# Mutating a nanobody against a cyanobacterial peptidase A2 domain

The target is a peptidase A2 domain-containing protein from Cyanophyceae, and the sequence used here may be just one domain of it.

Target sequence: MGEVRVTVKLINATDEKLINRGLLNPNLLRVYETQALVDTGATHAVIPMNIVQLLGLKISGQQIAEFADSRQEVVGLTSSVIIQIEGLDTIQTALVTGSEVLIGQTVLEDLNLLVDCRGERLTLNSKTS

Starting nanobody: DVQLQESGGGLVQAGGSLRLSCAASGSTSGIRAMGWWRQAPGKEREFVARIDIFGVTDLADSVKGRFTISIDSAENTLALQMNRLKPEDTAVYYCFASLRRAYWGQGTQVTVSS

Computed backbone of the complex, before any changes:
């Protein structure tokens, strides 16, 4: 079973809100596009610290994260980030750890996406409409 | 809650045009983007087009130059103008709206005969 990776666009949700209110120049919207690993064993999205910093996200909380090797750590939670996949987006908080962006179950559920492991891609859940 | 209702689907001959509409009702003030996905018979759903609150549009490569997405702000309706339709465009077209999560319509059938 191969890894499922998807292109994601990450957007600072506070920047978007300010732009919508006329309080920030749209050219200042902080956006980052990358390949993310889809991890159905993870509940929350994960964003590495360097990307958190590029997006200007703040650390606004903490949570215990459990990793695939059963190790547990206390990690930070980001301020609101918009995660966009194939034109669909959701507003999330993400765990600050690791070296690559991970997409977990909260994103998949919010966007009604299923993992197609044999096709190594995401598909839209047909039962949501 | 946001409710989405598609309309404008139907039968059309190849080379023809259709205009789909999607009306949003309910708690619509938080909508950040709207768009369309489609599902052809025996295939998985695929992205078609999106427009955000800033008017920025994104279209799938397979429909660029043929489809146009727009919002009628006076009527709070999303439109998809589909020109030069091909049999491959035959699908159920689903409207979506992005708020804190995605909301979906029930879909409208588009059938393009050769």
């Amino acid at each position: 079973m191969g890894e499922v990776r998807v292109t994601v666009k990450l957007i600072n949700a506070t920047d978007e809100k300010l732009i919508n209110r006329g309080l920030l120049n749209p050219n200042l919207l902080r956006v980052y596009e990358t390949q993310a690993l889809v991890d159905t064993g993870a509940t929350h999205a994960v964003i590495p610290m360097n990307i958190v910093q590029l997006l200007g996200l703040k650390i606004s909380g903490q949570q215990i994260a459990e990793f695939a090797d059963s190790r547990q750590e206390v990690v930070g939670l980001t301020s609101s980030v918009i995660i966009q996949i194939e034109g669909l987006d959701t507003i999330q908080t993400a765990l600050v750890t690791g070296s690559e962006v991970l997409i977990g179950q909260t994103v998949l559920e919010d966007l009604n996406l299923l993992v197609d492991c044999r096709g190594e891609r995401l598909t839209l859940n047909s039962k949501t409409s | 809650d946001v409710q989405l209702q598609e309309s404008g689907g139907g039968l059309v001959q190849a080379g023809g045009s259709l205009r789909l509409s999607c009306a949003a009702s309910g708690s619509t003030s938080g909508i950040r983007a709207m768009g369309w996905w489609r599902q052809a018979p025996g295939k998985e759903r695929e992205f078609v087009a999106r427009i955000d609150i800033f008017g920025v549009t994104d279209l799938a490569d397979s429909v660029k130059g043929r489809f146009t997405i727009s919002i009628d702000s006076a009527e709070n309706t999303l439109a998809l103008q589909m020109n030069r339709l091909k049999p491959e465009d035959t699908a159920v077209y689903y409207c979506f709206a992005s708020l804190r999560r995605a909301y979906w319509g029930q879909g409208t059938q588009v059938t393009v005969s050769s």

The site centres on two target strands and their connecting turn, from Ile82 to Ile91. Around them lie helical stretches carrying Glu16, Ile19 and Asn20 and Glu109 to Leu111, and a strand carrying Arg121 and Leu124. The nanobody meets this surface with all three CDR loops and part of its framework. Numbering is sequential along each chain and follows no antibody scheme.

Every structure and every verdict on binding here comes from computation, not measurement. Each variant mutates the best binder design so far and is compared with it.

## 1. Arg50→Leu

Q: Arg50, in CDR2, forms a salt bridge with the target's Asp89 and lies against Gly87, hydrogen-bonding to its backbone. What does Arg50→Leu do?

A: The variant scores far below the starting design, and no reliable pose emerges. Leucine offers neither a charge nor a side-chain hydrogen bond, which probably explains the loss.

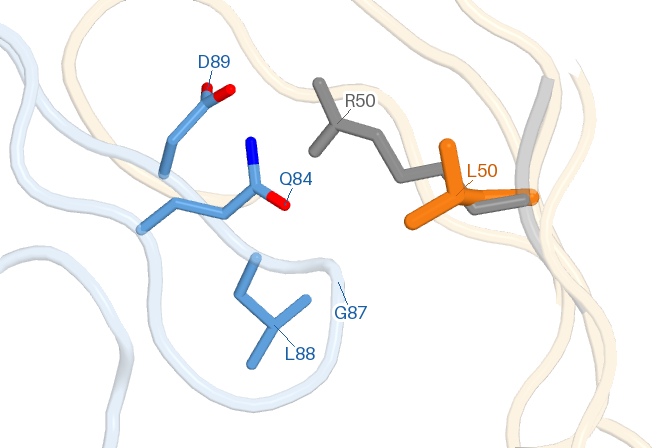
Arg50→Leu laid onto the earlier design's pose, with the old side chain gray, the new one orange, and target residues Gln84, Gly87, Leu88 and Asp89 blue. The close-ups each come from a single predicted structure, whose polar contacts are dashed; the text counts only contacts that most of the models share.

## 2. Arg101→Ser

Q: Arg101, in CDR3, rests against the target's Asp110. How does Arg101→Ser fare?

A: It underperforms in silico, and the binder cannot be placed with confidence. A long, positive side chain plausibly suits this acidic neighbour better than a short, neutral one.

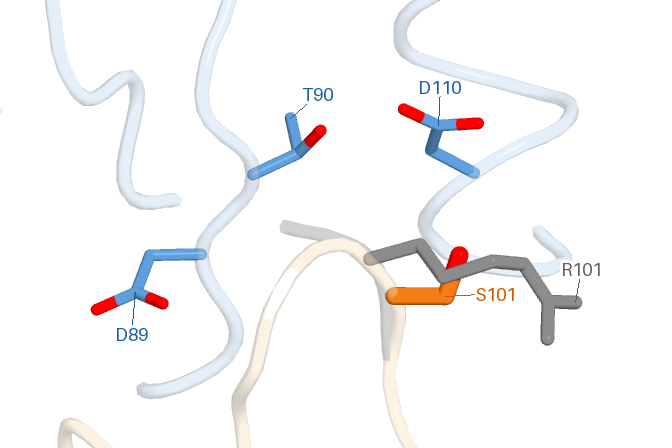
Arg101→Ser beside target residues Asp89, Thr90 and Asp110.

## 3. Phe96→Tyr and Arg100→Lys

Q: In CDR3, Phe96 sits against the target's Gly87 and Leu88. Arg100 touches target Ile91 and hydrogen-bonds through its backbone to Thr90 and Ile91. What follows from Phe96→Tyr with Arg100→Lys?

A: The pair comes out about level with the start and is not kept. Tyr96 adds a hydrogen bond to the target's Gly87 backbone, while Lys100 keeps the backbone bonds but no longer leans on Ile91. The binder's Trp37 and Ser98 each lose a hydrogen bond, so gains and losses may cancel.

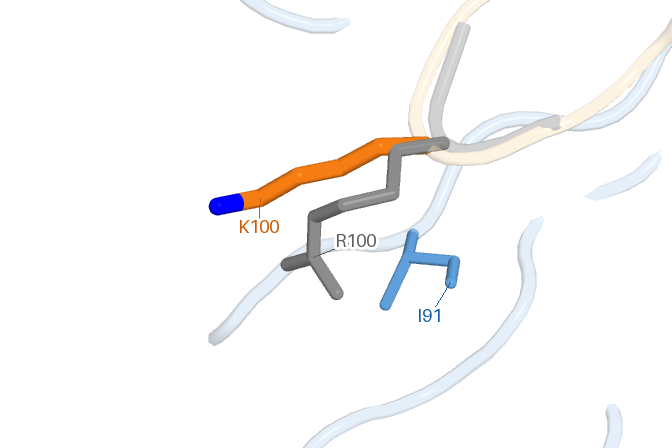
Arg100→Lys beside the target's Ile91.

## 4. Arg100→Asp

Q: Arg100's side chain touches the target's Ile91 but forms no salt bridge. What happens when Arg100→Asp reverses its charge?

A: This variant outperforms the start in silico and becomes the best design so far. Asp100 keeps the backbone bond to target Thr90, although the Ile91 contacts are absent from this model. No new contact explains the gain.

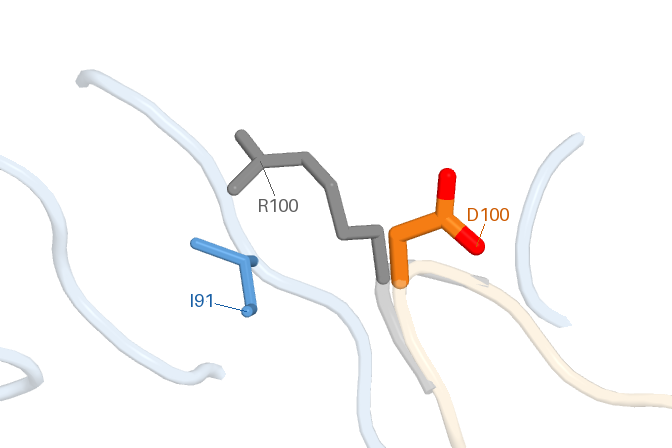
Arg100→Asp beside the target's Ile91.

## 5. Phe96→Trp

Q: Phe96 lays its ring against the target's Gly87 and Leu88. What does the larger ring of Phe96→Trp bring?

A: The design comes out far behind in the prediction, with no dependable pose. The space against the target's turn may be too tight for tryptophan's double ring.

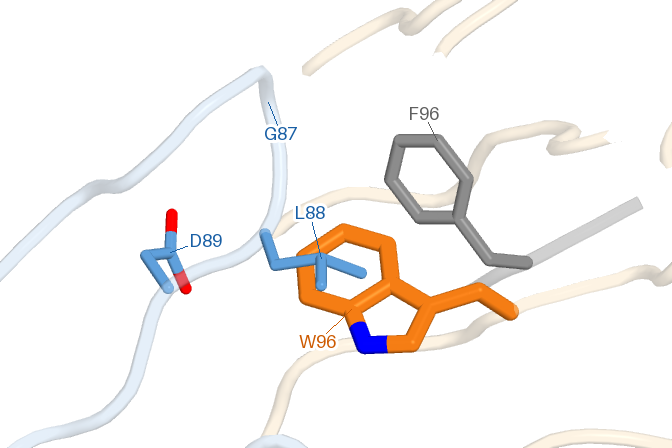
Phe96→Trp with target residues Gly87, Leu88 and Asp89.

## 6. Asp58→Glu and Ser98→Asn

Q: Asp58, in CDR2, has no consistent target contact, and Ser98, in CDR3, hydrogen-bonds to the backbone of the target's Asp89. What if Asp58→Glu and Ser98→Asn lengthen both?

A: The variant scores above the best design so far, and both mutations are carried forward. Asn98 hydrogen-bonds to the target's Gly87 and Asp89 backbones and to the Asp89 side chain, and nestles against Leu88 and Asp89. Glu58 only grazes target Gln84, while binder Trp104 gains a bond to the target's Leu111 backbone.

Asparagine's amide, which both donates and accepts hydrogen bonds, looks the likelier contributor, but this pair cannot establish that.

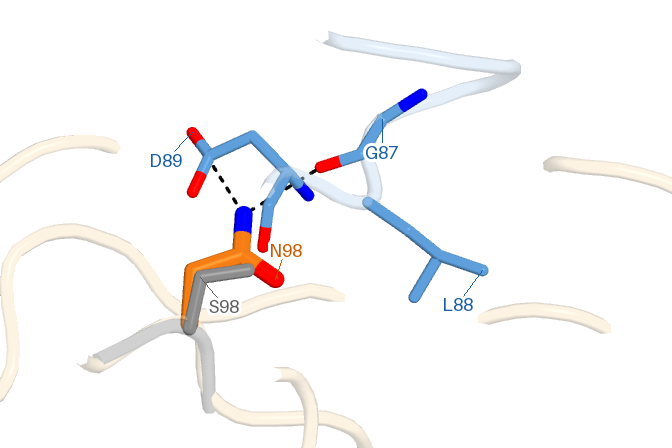
Ser98→Asn with target residues Gly87, Leu88 and Asp89.

## 7. Asn98→Ser and Asp100→Pro

Q: Asn98 engages the target from Gly87 to Asp89, and Asp100's backbone now bonds to both Thr90 and Ile91 of the target. How do Asn98→Ser and Asp100→Pro perform together?

A: They underperform in silico by a wide margin. Pro100 preserves both backbone bonds, whereas Ser98 loses the bonds to the target's Gly87 backbone and Asp89 side chain, along with the Leu88 contact. That thinner network may be responsible, though proline could carry its own cost.

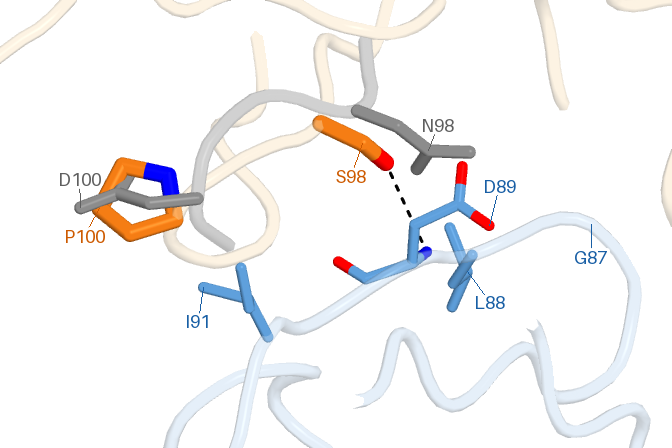
Asn98→Ser and Asp100→Pro with target residues Gly87, Leu88, Asp89 and Ile91.

## 8. Phe54→Tyr and Asn98→Thr

Q: Phe54, in CDR2, lies on the target's helical Ile19 and Asn20, while Asn98 bonds to the target backbone at Gly87 and Asp89. What comes of Phe54→Tyr with Asn98→Thr?

A: The result is far below the best design so far. Tyr54 adds hydrogen bonds to the target's Glu16 and Asn20 backbones. Thr98 still bonds to the target's Asp89 side chain but loses both backbone bonds, and Asp100 loses its bond to target Ile91. Extra bonds on the helix apparently do not offset losses along the strand.

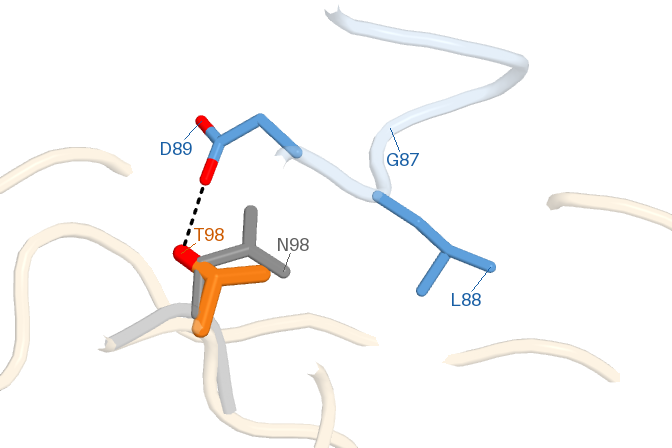
Asn98→Thr with target residues Gly87, Leu88 and Asp89.

## 9. Ala102→Lys

Q: Ala102, in CDR3, touches the target's Leu111 and makes a backbone-to-backbone hydrogen bond with Asp110. What does Ala102→Lys do beside that acidic residue?

A: It comes out far behind in the prediction. Lys102 gains a salt bridge with target Asp110 and a bond to the Asp89 backbone, but the original backbone pairing disappears. Binder Arg32 also loses its salt bridge with target Glu16. Fitting in the long side chain probably shifts the loop, costing more than the charge pair returns.

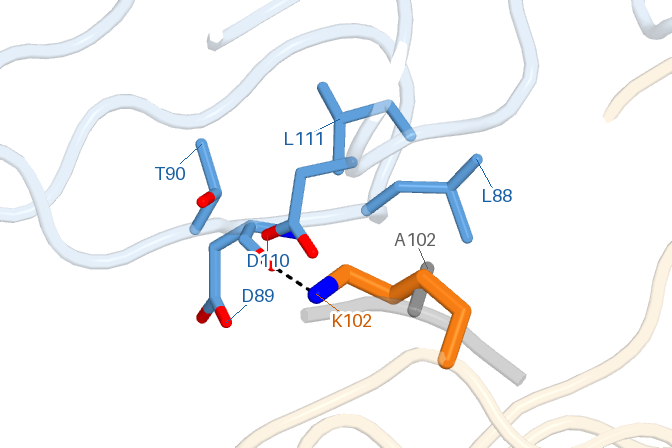
Ala102→Lys among target residues Leu88, Asp89, Thr90, Asp110 and Leu111.

## 10. Ile53→Leu

Q: Ile53, in CDR2, contacts the target's Asn20. Does moving the side-chain branch with Ile53→Leu matter?

A: The variant scores about the same, and Ile53 stays. Leu53 has no lasting target contact, which suggests that this touch on Asn20 contributes little.

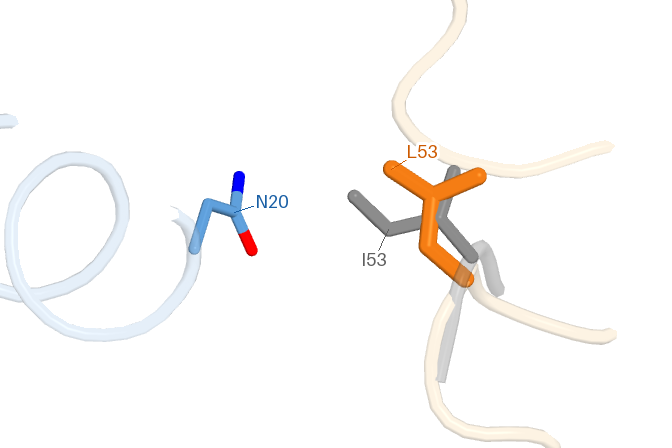
Ile53→Leu beside the target's Asn20.

## 11. Arg50→Thr and Phe54→Ser

Q: Arg50 holds the target's Gly87 and Asp89, and Phe54 covers its Ile19 and Asn20. What happens when Arg50→Thr and Phe54→Ser make both small and polar?

A: The design underperforms heavily in silico. Thr50 merely brushes target Gly87, without the salt bridge or hydrogen bond, and Ser54 makes no stable contact. Losing arginine is a likely cause, given variant 1, although the two effects are not separated here.

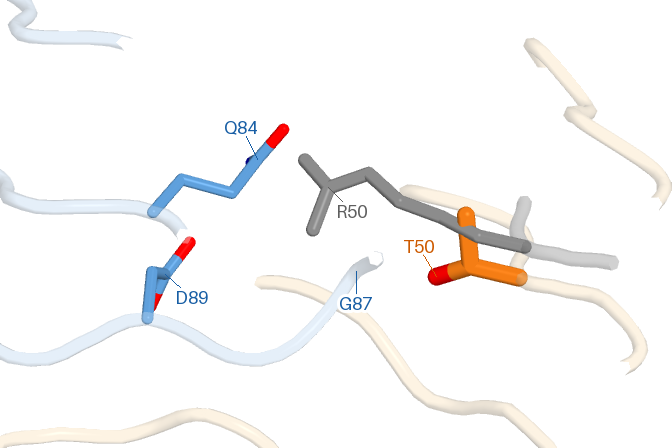
Arg50→Thr with target residues Gln84, Gly87 and Asp89.

## 12. Arg32→Ala and Arg50→Leu

Q: Arg32, in CDR1, forms salt bridges with the target's Glu16 and Asp89 and touches Ile91. Arg50 pairs with that same Asp89. Where do Arg32→Ala and Arg50→Leu leave the design?

A: They leave it far behind in the prediction, without a trustworthy pose. Removing both positive partners of the target's Asp89 is the probable reason. Because Arg50→Leu was already very costly alone, the share due to Arg32→Ala is unknown.

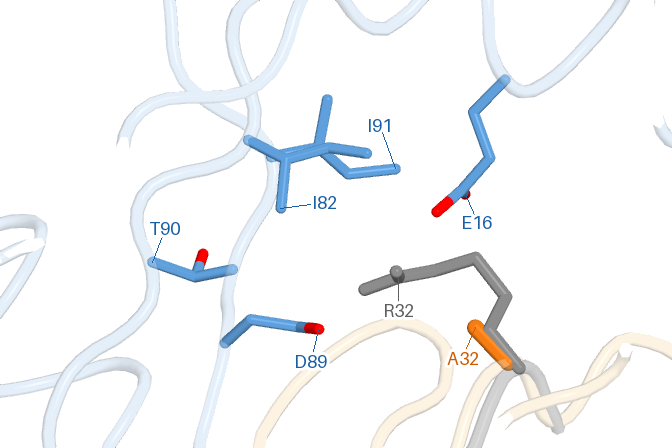
Arg32→Ala laid onto the earlier design's pose, with target residues Glu16, Ile82, Asp89, Thr90 and Ile91.

## 13. Phe96→Tyr and Asp100→Thr

Q: Phe96 contacts the target's Gly87 and Leu88, and Asp100 makes backbone bonds to its Thr90 and Ile91. What is the effect of Phe96→Tyr with Asp100→Thr?

A: This pair scores far below the best design so far. Local contacts survive, and Tyr96 adds a bond to the target's Gly87 backbone. Elsewhere, binder Trp37 loses contact with target Leu113, and binder Arg101 loses a bond to the target's Glu109 backbone. Tyrosine was part of a level result in variant 3, so giving up aspartate may matter, but neither mutation is isolated.

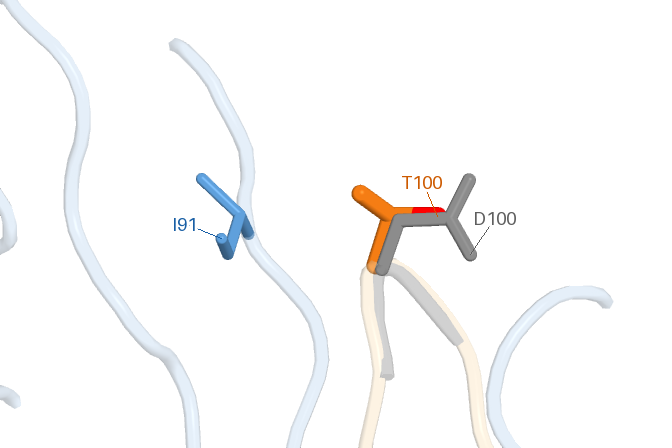
Asp100→Thr beside the target's Ile91.

## 14. Gly30→Ala and Phe54→Pro

Q: Gly30, in CDR1, has no regular contact with the target, while Phe54 rests on its Ile19 and Asn20. How do Gly30→Ala and Phe54→Pro fare?

A: They come out far ahead in the prediction, and both are kept. Ala30 still makes no regular contact, Pro54 only skims the target's Ile19 and Asn20, and binder Glu58 gains a salt bridge with target Lys9. Both mutations restrict backbone freedom, so they may settle the loops into a favorable shape. Neither can be credited alone.

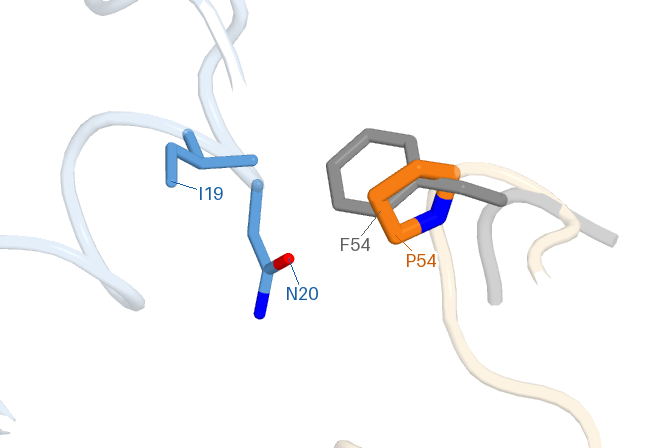
Phe54→Pro beside target residues Ile19 and Asn20.

## 15. Phe96→Gln and Asp100→Trp

Q: Phe96 still meets the target's Gly87 and Leu88, and Asp100 its Thr90 and Ile91. What if Phe96→Gln removes one aromatic side chain while Asp100→Trp adds another?

A: The variant greatly underperforms in silico. Trp100 keeps the backbone bonds and reaches target Asp110, while Gln96 touches target Leu88 but no longer Gly87. The binder's Phe47 loses its contacts with target Glu86 and Gly87, and Trp37 its bond to the Glu86 backbone. A looser fit around the turn is a plausible explanation.

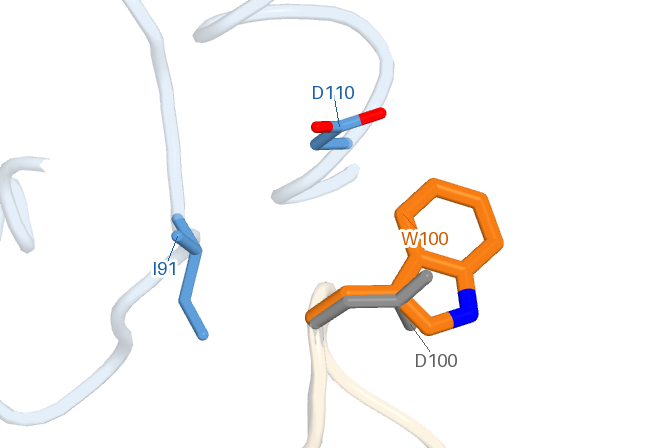
Asp100→Trp with target residues Ile91 and Asp110.

## 16. Asn98→Ser

Q: Asn98 bonds to the target's Gly87 and Asp89 and lies against Leu88. What does Asn98→Ser do on its own?

A: It scores far below the best design so far. Ser98 retains only a hydrogen bond to the target's Asp89 side chain. This single mutation shows that Asn98 matters to the prediction, probably because its longer amide reaches the backbone of both Gly87 and Asp89.

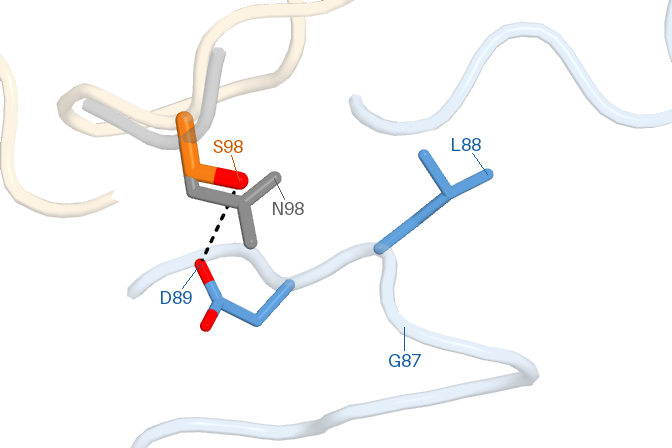
Asn98→Ser with target residues Gly87, Leu88 and Asp89.

## The resulting design

The best design overall is variant 14, which carries Gly30→Ala, Phe54→Pro, Asp58→Glu, Ser98→Asn and Arg100→Asp. It far outperforms the start in silico, and its interface is predicted with confidence.

Final sequence: DVQLQESGGGLVQAGGSLRLSCAASGSTSAIRAMGWWRQAPGKEREFVARIDIPGVTELADSVKGRFTISIDSAENTLALQMNRLKPEDTAVYYCFANLDRAYWGQGTQVTVSS

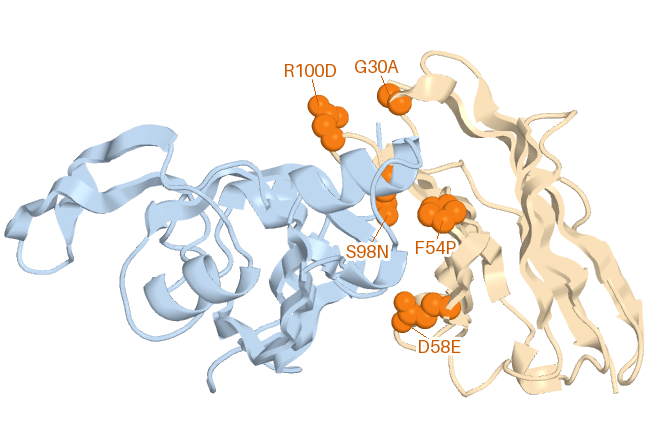
The whole final complex, with the target pale blue, the binder pale orange and the side chains that differ from the start shown as orange spheres.

## What this target wants from a binder

The predictions favor a close fit around the target's Glu86 to Asp89. On the binder, that means arginine at 50 for the salt bridge and backbone bond, asparagine at 98 for its hydrogen-bond network, and phenylalanine at 96 against Gly87 and Leu88. Binder Arg32 adds salt bridges to target Glu16 and Asp89, though it is never tested alone. The framework's Trp37, Phe47 and Trp104 supply aromatic packing, and its Glu44 pairs with target Arg121; none of these is varied.

Further along CDR3, the predictions favor backbone hydrogen bonds to the target, with aspartate at 100, arginine at 101 beside target Asp110, and a small alanine at 102. Contact with the target's Ile19 and Asn20 seems less important: binder position 53 accepts leucine, and Pro54 together with Ala30 is favored despite making little contact.

The changes to avoid, by these predictions, are removing arginine at 50 or 101, shortening Asn98, enlarging Phe96 to tryptophan and placing lysine at 102. An added hydrogen bond or salt bridge is unlikely to help if the existing bonds to the target's backbone are lost along the way.